# An antibody Fv against ribosomal RNA large subunit methyltransferase H

The binder covers a surface of helices, strands and loops on ribosomal RNA large subunit methyltransferase H from Thermoleophilia, where acidic and basic side chains surround an exposed tryptophan. All structures and outcomes here are computed, and none has been measured.

Target: MTRSVRSPRVQIAAVGRLRAPFDVAGSEFEERLARMLPFRVDEVAAESLQRGEARARRSEAERLSAVLARNAWRVALSPAARAPVSSEAFAAWLEKRLASGRPVVFLVGGAAGLDEDLIADCEERLGLGPLTMPHQLARVVLTEQLYRAACTLQGHPYPH

Starting Fv: VH: EVQLEESGPELVKPGASVKISCKASGYTFPRAYNNWLRQKPGQGLEWIGWVYEDETKFNEKFKDKATLTADTSSSIVYMHLSSLTSDDNAVYFCTRSYSPNTFRYWGEGTLLTVSS VL: DILMTQTPLSLPVSLGDQASISCRSSQSVLYDDEINYLEWYLQKPGQSPTLLIYKASNRYSGVPDRFSGSGSGTDFTLKISRVEAEDLGVYYCFQGSDGPITFGAGTKLEVK

The two are predicted to dock like this:
């Protein structure tokens, strides 16, 4: 469902798949978001870290670049980046980017993070707060916040 | 690691054409922006244009001078320059990046000399 | 086209000095009131340019912290707190926000 949308307004391009227990929560929010707007998730293979983290990040960046929606407004999910001050601010931010007509694409790295050149070439960076979290949990949090933003923008109450 | 290897120096006559190649090694970029720039002796940089798969964009100054093509399967980009004059004497750099307006990986440059 | 004006064109320094290079654009390179599409590059003699600063103030990976970028809109500054021999060369700013990509004429940082 989410992978079949050809012209998404929002895309998540992620290294690796969600594994238990994150896959259940992730699928729930991905399906909810897909009912709200044209949304796609593209997962690319992770690279082994045994030959170096920088090499792994670079191989993963090539794979991510191959699945991006055309003319994407790319947002690198980065733990060092500033987080929105509130969920309302995140919704407003998303609305402004979507108004340009470009698909908004969130890039989620694997265990070693995103390649530095890819981050520098993204239009923006996004943090989820000052606390460190595993990349799979970060992806679930991102997807939940995107669903929350979609509810806000469309005037729908957030189902609990 | 990405390395960009440009074709070697060119010495040509006025009015001739030349084709410069830029080959990536280390990785193949299936979707990469390949920019070309030039630097005349003792001068700064000028942007020529980019190619991304089958799409191109040019600096208006160069639209009738340069043609860009890409073979993404072999990771080679070509720039064809026509109607050369001594005004085209420069080093020509290829670059590759994830965005059309950035230059992350650089070739060593191709010296073009148009002699009278 | 957006004209990029660098000053000075030549900057003689003694090693250990602070250096400051200015870049001014003929129109704003600020996108969406938040993002300055302005980068700084160093070209050492006989080499290709290398990235120092992206989006006006972000230091590229591996660039020493003695380099800093600042400014917004039309006026930008690159500062080097203590110049080292490896910092000598020509510094370029460029914009990628609108129209064709354009560069400043360069600032040559050289020993007095």
């Amino acid at each position: 469902m989410t992978r079949s949308v050809r012209s998404p307004r929002v895309q998540i391009a992620a290294v690796g798949r969600l594994r238990a227990p994150f896959d259940v929560a992730g699928s729930e929010f991905e399906e909810r978001l897909a009912r709200m707007l044209p949304f796609r998730v593209d997962e690319v293979a992770a690279e082994s870290l045994q030959r170096g983290e920088a090499r792994a990040r670079r191989s993963e960046a090539e794979r991510l670049s191959a699945v991006l929606a055309r003319n994407a407004w790319r947002v690198a999910l980065s733990p060092a980046a500033r987080a929105p001050v509130s969920s309302e601010a995140f919704a407003a931010w998303l609305e402004k980017r979507l108004a340009s007509g470009r698909p908004v694409v969130f890039l989620v790295g694997g265990a070693a993070g995103l390649d530095e050149d890819l981050i520098a070439d993204c239009e923006e960076r996004l943090g989820l707060g000052p606390l460190t979290m595993p990349h799979q949990l970060a992806r679930v949090v991102l997807t939940e916040q995107l669903y929350r933003a979609a509810c806000t923008l469309q005037g729908h109450p957030y189902p609990h | 690691e990405v390395q960009l290897e440009e074709s070697g120096p060119e010495l040509v006559k006025p009015g001739a054409s030349v084709k410069i190649s830029c080959k990536a090694s280390g990785y193949t970029f299936p979707r990469a922006y390949n920019n070309w720039l030039r630097q005349k002796p003792g001068q700064g940089l000028e942007w020529i244009g980019w190619v991304y798969e089958d799409e191109t964009k040019f600096n208006e100054k160069f639209k009738d001078k340069a043609t860009l093509t890409a073979d993404t399967s072999s990771s080679i980009v070509y720039m064809h320059l026509s109607s050369l004059t001594s005004d085209d004497n420069a080093v020509y750099f290829c670059t590759r990046s994830y965005s059309p307006n950035t230059f992350r990986y650089w070739g060593e440059g191709t010296l073009l000399t148009v002699s009278s | 086209d957006i004209l990029m004006t660098q000053t000075p064109l030549s900057l003689p320094v003694s090693l250990g000095d602070q250096a400051s290079i200015s870049c001014r654009s003929s129109q704003s390179v600020l996108y969406d009131d938040e993002i300055n599409y302005l980068e700084w590059y160093l070209q050492k003699p006989g080499q290709s340019p290398t990235l120092l600063i992206y989006k006006a103030s972000n230091r590229y990976s591996g660039v020493p912290d003695r380099f800093s970028g600042s400014g917004s809109g039309t006026d930008f500054t690159l500062k080097i707190s203590r110049v080292e021999a490896e910092d000598l060369g020509v510094y370029y700013c460029f914009q990628g926000s609108d129209g064709p990509i354009t560069f400043g004429a360069g600032t040559k940082l050289e020993v007095k």

Numbering is sequential along each chain. Each mutant is made from, and compared with, the best design so far, called the parent.

## The heavy-chain loops and the tryptophan patch

The first mutant changes heavy-chain Thr28 to Ser and Tyr98 to Leu. Thr28 makes a backbone hydrogen bond to target Glu62, while Tyr98 lies against Ser65, Asp117, Leu118 and Asp121, with backbone bonds to Arg74 and Asp121. Versus the parent, this is probably a far weaker binder. No reliable pose emerges, perhaps because leucine cannot fill the ring's space.

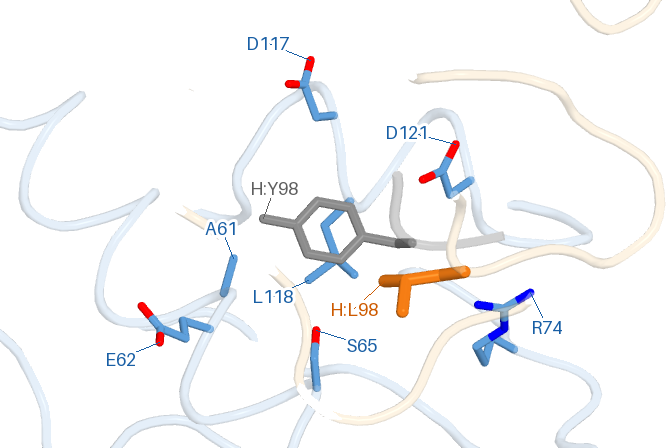
Heavy-chain Tyr98 to Leu near target Ser65, Asp117, Leu118 and Asp121, with the old side chain gray, the new orange and target residues blue. In every panel, a dashed line is a polar contact in that particular model; only those that persist from model to model count as bonds in the text.

Light-chain Tyr31 to Asp and Ile35 to Pro replace two residues resting on target Trp73. With both in place, predicted binding stays about level, and the parent is kept. Asp31 makes no lasting contact, but Pro35 meets Trp73 and Glu123, and light-chain Tyr37 bonds to Glu123. These gains may offset the loss of heavy-chain Ser99's hydrogen bonds and light-chain Glu34's salt bridge.

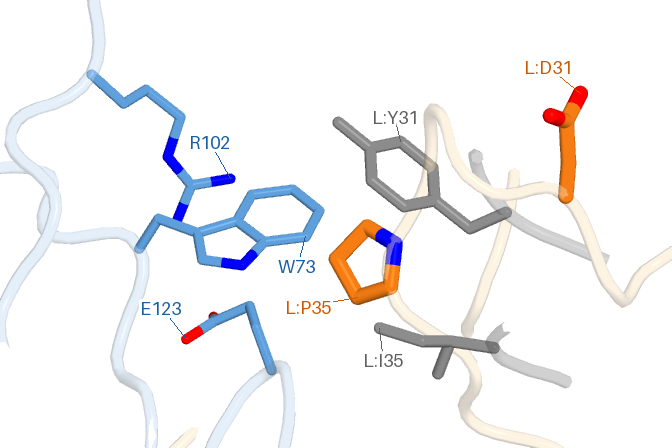
Light-chain Ile35 to Pro and Tyr31 to Asp near target Trp73, Arg102 and Glu123, with the old binder overlaid on the new pose.

Heavy-chain Arg104 to Phe is paired with light-chain Tyr37 to His. Arg104 forms a salt bridge with target Asp121, touches Asp117 and bonds to the Ala120 backbone; Tyr37 only grazes Glu123. The bottom line is much poorer predicted binding. The pose becomes uncertain, plausibly because phenylalanine offers the aspartates no countercharge.

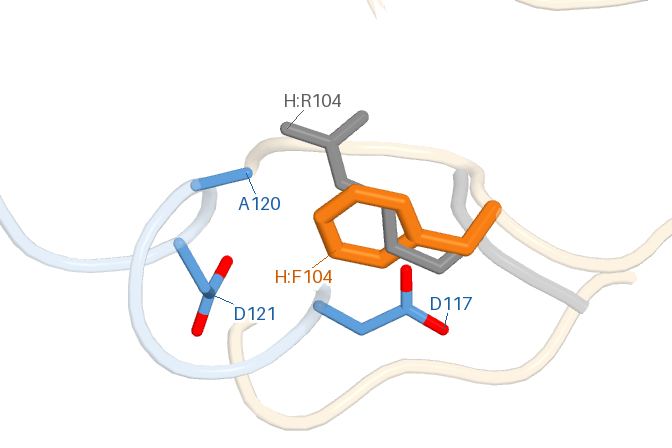
Heavy-chain Arg104 to Phe beside target Asp117, Ala120 and Asp121.

Heavy-chain Pro30 to Arg replaces a residue lying against target Glu62, while light-chain Gly99 to Ile alters one with no stable contact. Applied to the parent, the pair favors binding in the model, and this mutant becomes the parent. Neither new side chain holds on to the target, so contacts do not explain the gain.

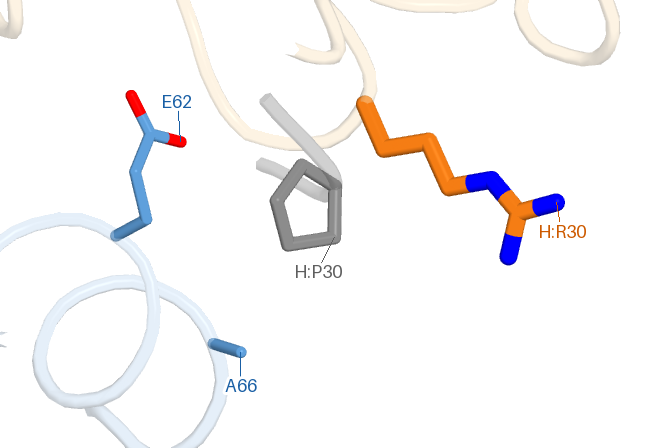
Heavy-chain Pro30 to Arg near target Glu62 and Ala66.

## The aromatic residues around CDR-H3

Heavy-chain Tyr27 to Arg and light-chain Tyr54 to Phe alter rings that touch target Glu62 and Ala120, respectively. Once they are introduced, the Fv is expected to bind far more weakly. It finds no convincing pose. Repulsion between Arg27 and target Arg58 could be responsible, as could the missing Tyr54 hydroxyl.

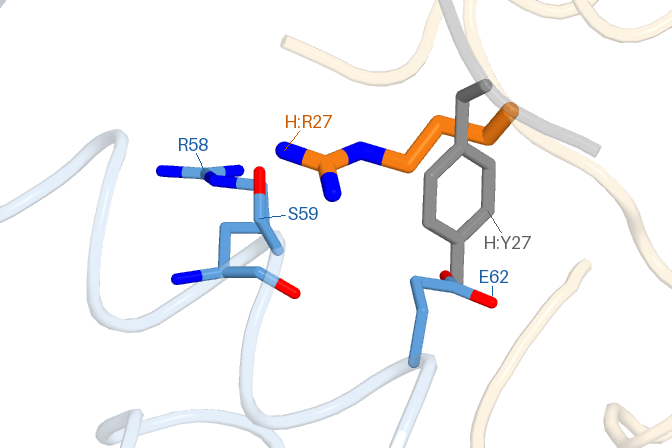
Heavy-chain Tyr27 to Arg near target Arg58, Ser59 and Glu62.

Heavy-chain Ser97 to Trp and Tyr105 to Trp come next. Ser97 brushes target Asp121, and Tyr105 leans on and hydrogen-bonds to Asp117. The change seems to hurt predicted binding badly. No dependable pose remains, suggesting that two indoles crowd the base of CDR-H3.

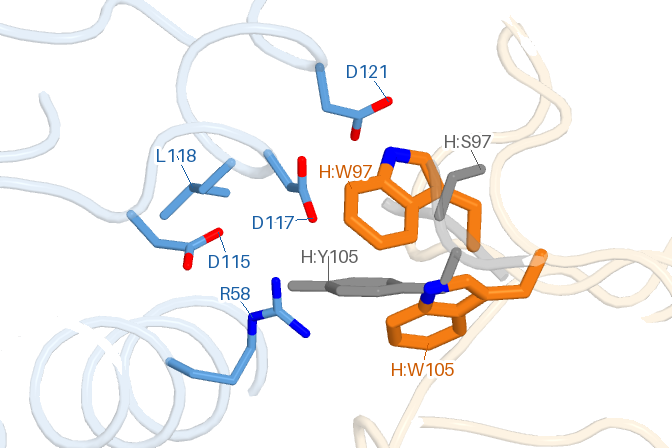
Heavy-chain Tyr105 to Trp and Ser97 to Trp near target Arg58, Asp117 and Asp121.

Heavy-chain Arg31 to Lys accompanies light-chain Asn58 to Asp. Arg31 sits against target Ala66, and Asn58 hydrogen-bonds to Arg125. This mutant is probably about as good a binder as the parent, which stays. Lys31 keeps the Ala66 contact and Asp58 forms a salt bridge with Arg125, but light-chain Lys55 loses its bond to the Ala120 backbone, perhaps cancelling any benefit.

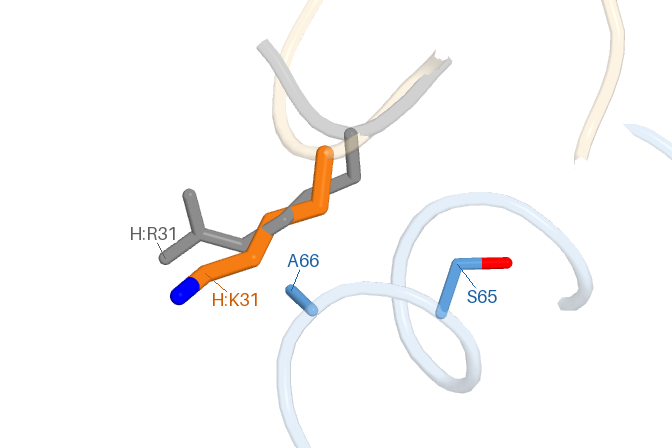
Heavy-chain Arg31 to Lys beside target Ser65 and Ala66.

## The aspartate patch and its flanks

Heavy-chain Thr28 to Val and Ser99 to Pro are made together. Thr28 now only skims target Glu62, whereas Ser99 hydrogen-bonds to Arg74 and the Asp121 backbone. With these in place, computed binding falls steeply. The Fv cannot be placed reliably, possibly because proline has neither a hydroxyl nor a backbone NH to offer.

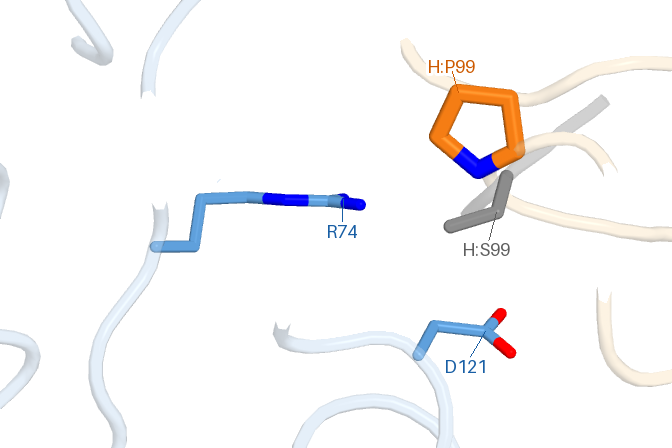
Heavy-chain Ser99 to Pro near target Arg74 and Asp121, overlaid on the parent's pose.

Heavy-chain Tyr27 to Lys and Arg104 to Gly replace the ring on target Glu62 and the salt-bridge partner of Asp121. The net result is far poorer predicted binding. No clear pose survives. Glycine forfeits the bridge and lysine brings positive charge near target arginines, so either may be at fault.

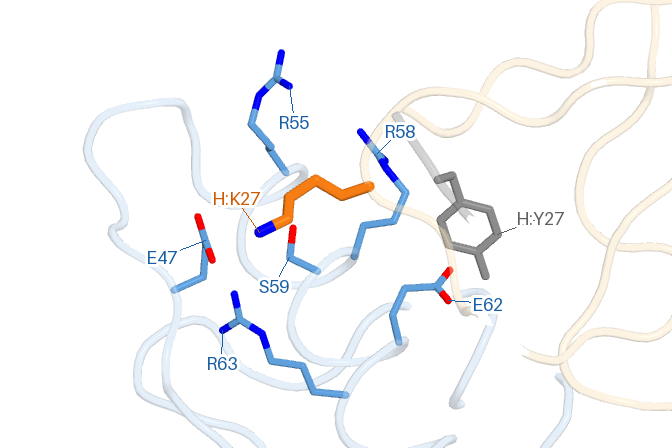
Heavy-chain Tyr27 to Lys near target Arg55, Arg58, Glu62 and Arg63, overlaid on the parent's pose.

Heavy-chain Arg104 to Glu and light-chain Asp32 to Arg reverse two charges. Arg104 lies against target Asp117 and Asp121, while Asp32 scarcely reaches Trp73. Applied to the parent, the reversals strongly disfavor modelled binding. The pose is again unreliable, likely because Glu104 faces aspartates and Arg32 lies near target Lys96 and Arg97.

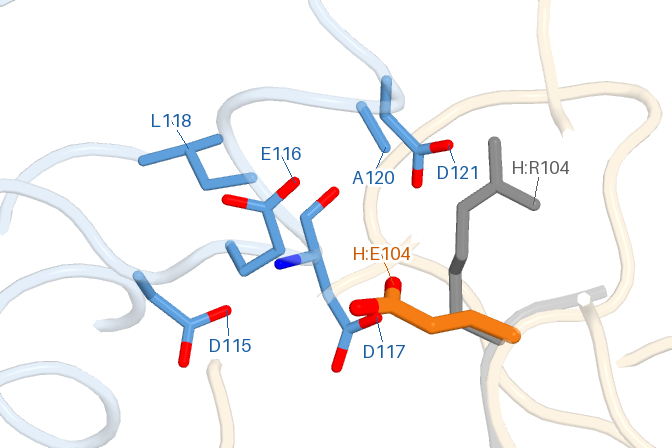
Heavy-chain Arg104 to Glu near target Asp117 and Asp121, overlaid on the parent's pose.

## The light-chain rim and the heavy-chain contacts

Light-chain Asp32 to Glu and Ser61 to Asn alter a marginal contact with target Trp73 and a contact with Glu116. Once they are introduced, the Fv becomes a tighter predicted binder and the new parent. Glu32 settles against Trp73, presumably through its extra methylene. Asn61 leaves Glu116, however, and other contacts lapse, including light-chain Asn58's bond to Arg125, so the gain is only partly explained.

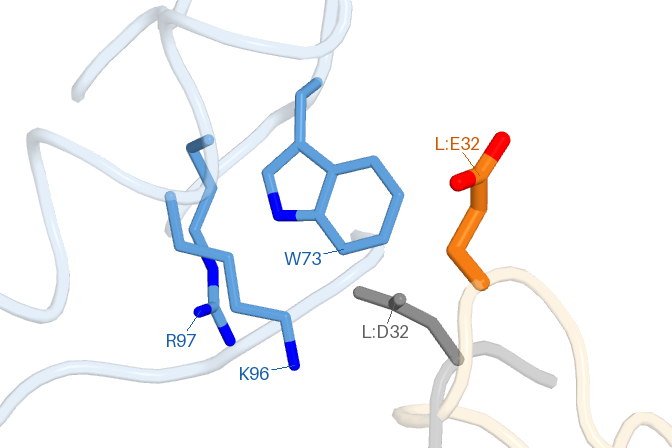
Light-chain Asp32 to Glu near target Trp73, Lys96 and Arg97.

Heavy-chain Thr28 to Gly and Arg104 to Met remove a glancing contact with target Glu62 and the charge paired with Asp121. The change appears very damaging to predicted binding. No trustworthy pose is found. Methionine is long but neutral, which suggests that position 104 needs charge, although Gly28 may contribute.

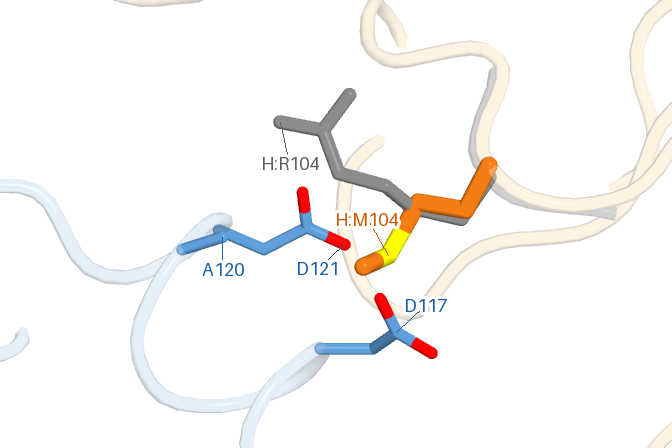
Heavy-chain Arg104 to Met near target Asp117, Ala120 and Asp121, overlaid on the parent's pose.

Heavy-chain Tyr27 to Leu and light-chain Tyr54 to Leu replace rings now resting on target Arg58 and Ala120. Against the parent, this is probably a much weaker binder. Both leucines keep those contacts, but CDR-H3 shifts: Arg104 gains a salt bridge to Asp117 while Thr102 loses Asp121. The tyrosines may help position that loop.

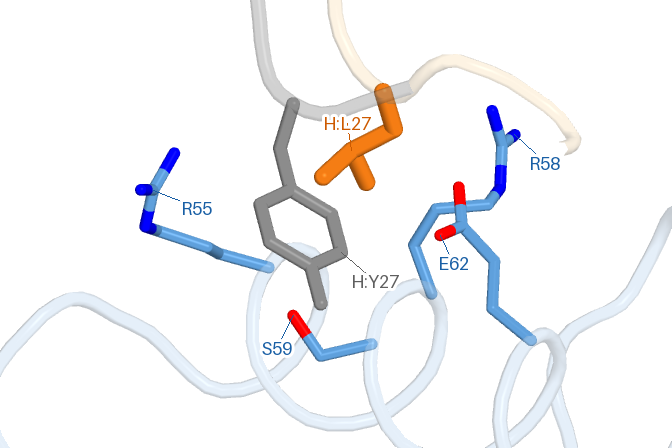
Heavy-chain Tyr27 to Leu near target Arg55, Arg58, Ser59 and Glu62.

Heavy-chain Tyr105 to Ser joins light-chain Asn58 to Trp. Tyr105 hydrogen-bonds to target Asp117, and Asn58 hardly reaches Arg125. With both in place, predicted binding rises, and the mutant becomes the parent. Ser105 only brushes Arg58 and Asp117, but Trp58 lies against Arg125, possibly in a cation–π interaction. Heavy-chain Arg104 regains Asp117 and light-chain Asn61 meets Glu116, though heavy-chain Arg96 nears the like-charged Arg58. Neither mutation can be credited alone.

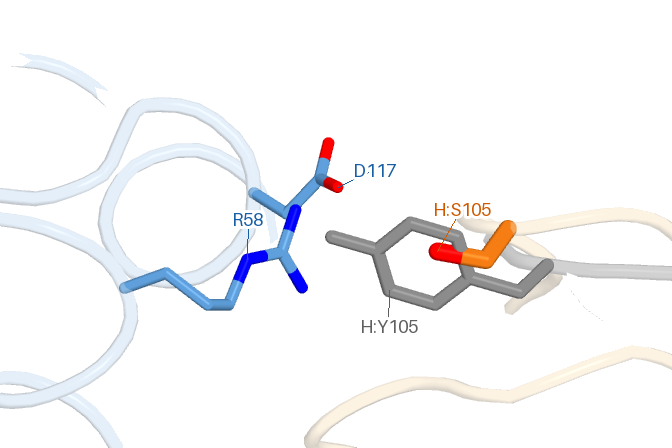
Heavy-chain Tyr105 to Ser beside target Arg58 and Asp117.

Heavy-chain Ser97 to Pro and light-chain Tyr54 to Asn change a faint contact with target Asp121 and the ring on Ala120. The upshot is far poorer computed binding, and the parent stands. The pose is unresolved; proline may distort CDR-H3, or asparagine may cover Ala120 poorly.

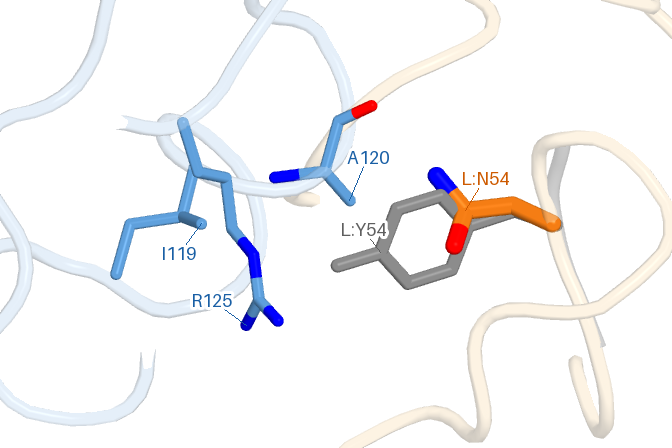
Light-chain Tyr54 to Asn near target Ile119, Ala120 and Arg125, overlaid on the parent's pose.

## The whole interface

The best design carries heavy-chain Pro30 to Arg and Tyr105 to Ser, with light-chain Asp32 to Glu, Asn58 to Trp, Ser61 to Asn and Gly99 to Ile. Its modelled interface is reliable, and its predicted binding far exceeds that of the starting Fv.

Best design: VH: EVQLEESGPELVKPGASVKISCKASGYTFRRAYNNWLRQKPGQGLEWIGWVYEDETKFNEKFKDKATLTADTSSSIVYMHLSSLTSDDNAVYFCTRSYSPNTFRSWGEGTLLTVSS VL: DILMTQTPLSLPVSLGDQASISCRSSQSVLYEDEINYLEWYLQKPGQSPTLLIYKASWRYNGVPDRFSGSGSGTDFTLKISRVEAEDLGVYYCFQGSDIPITFGAGTKLEVK

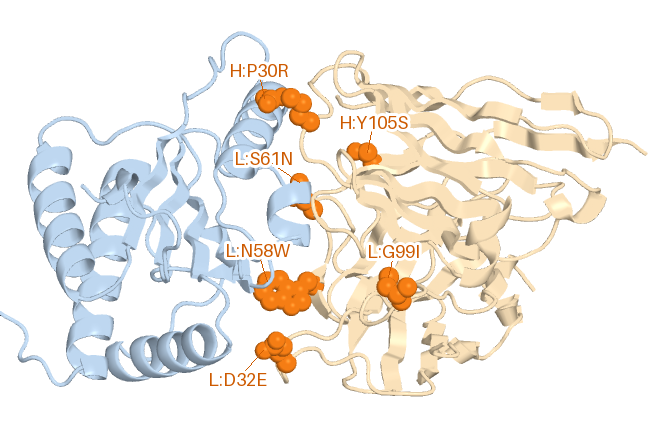
The whole complex, with the target pale blue, the binder pale orange and side chains that differ from the start as orange spheres.

The predictions favor a CDR-H3 built around target Asp121: aromatic Tyr98, the hydroxyls of Ser99 and Thr102, and positive Arg104. On the flanks, they favor tyrosines at heavy-chain 27 and light-chain 54, covering target Arg58 and Ala120. In the light chain, Tyr31, Glu32 and Ile35 surround target Trp73, acidic Glu34 pairs with Lys96 and Arg97, Lys55 bonds to backbone, and Trp58 covers Arg125. Heavy-chain 105 can be small.

The predictions disfavor removing Arg104's charge, replacing those flanking tyrosines or heavy-chain Thr28, putting proline or tryptophan at heavy-chain 97, and putting proline at heavy-chain 99. Because every mutation has a partner, these preferences remain inferences, firmest where different pairings agree.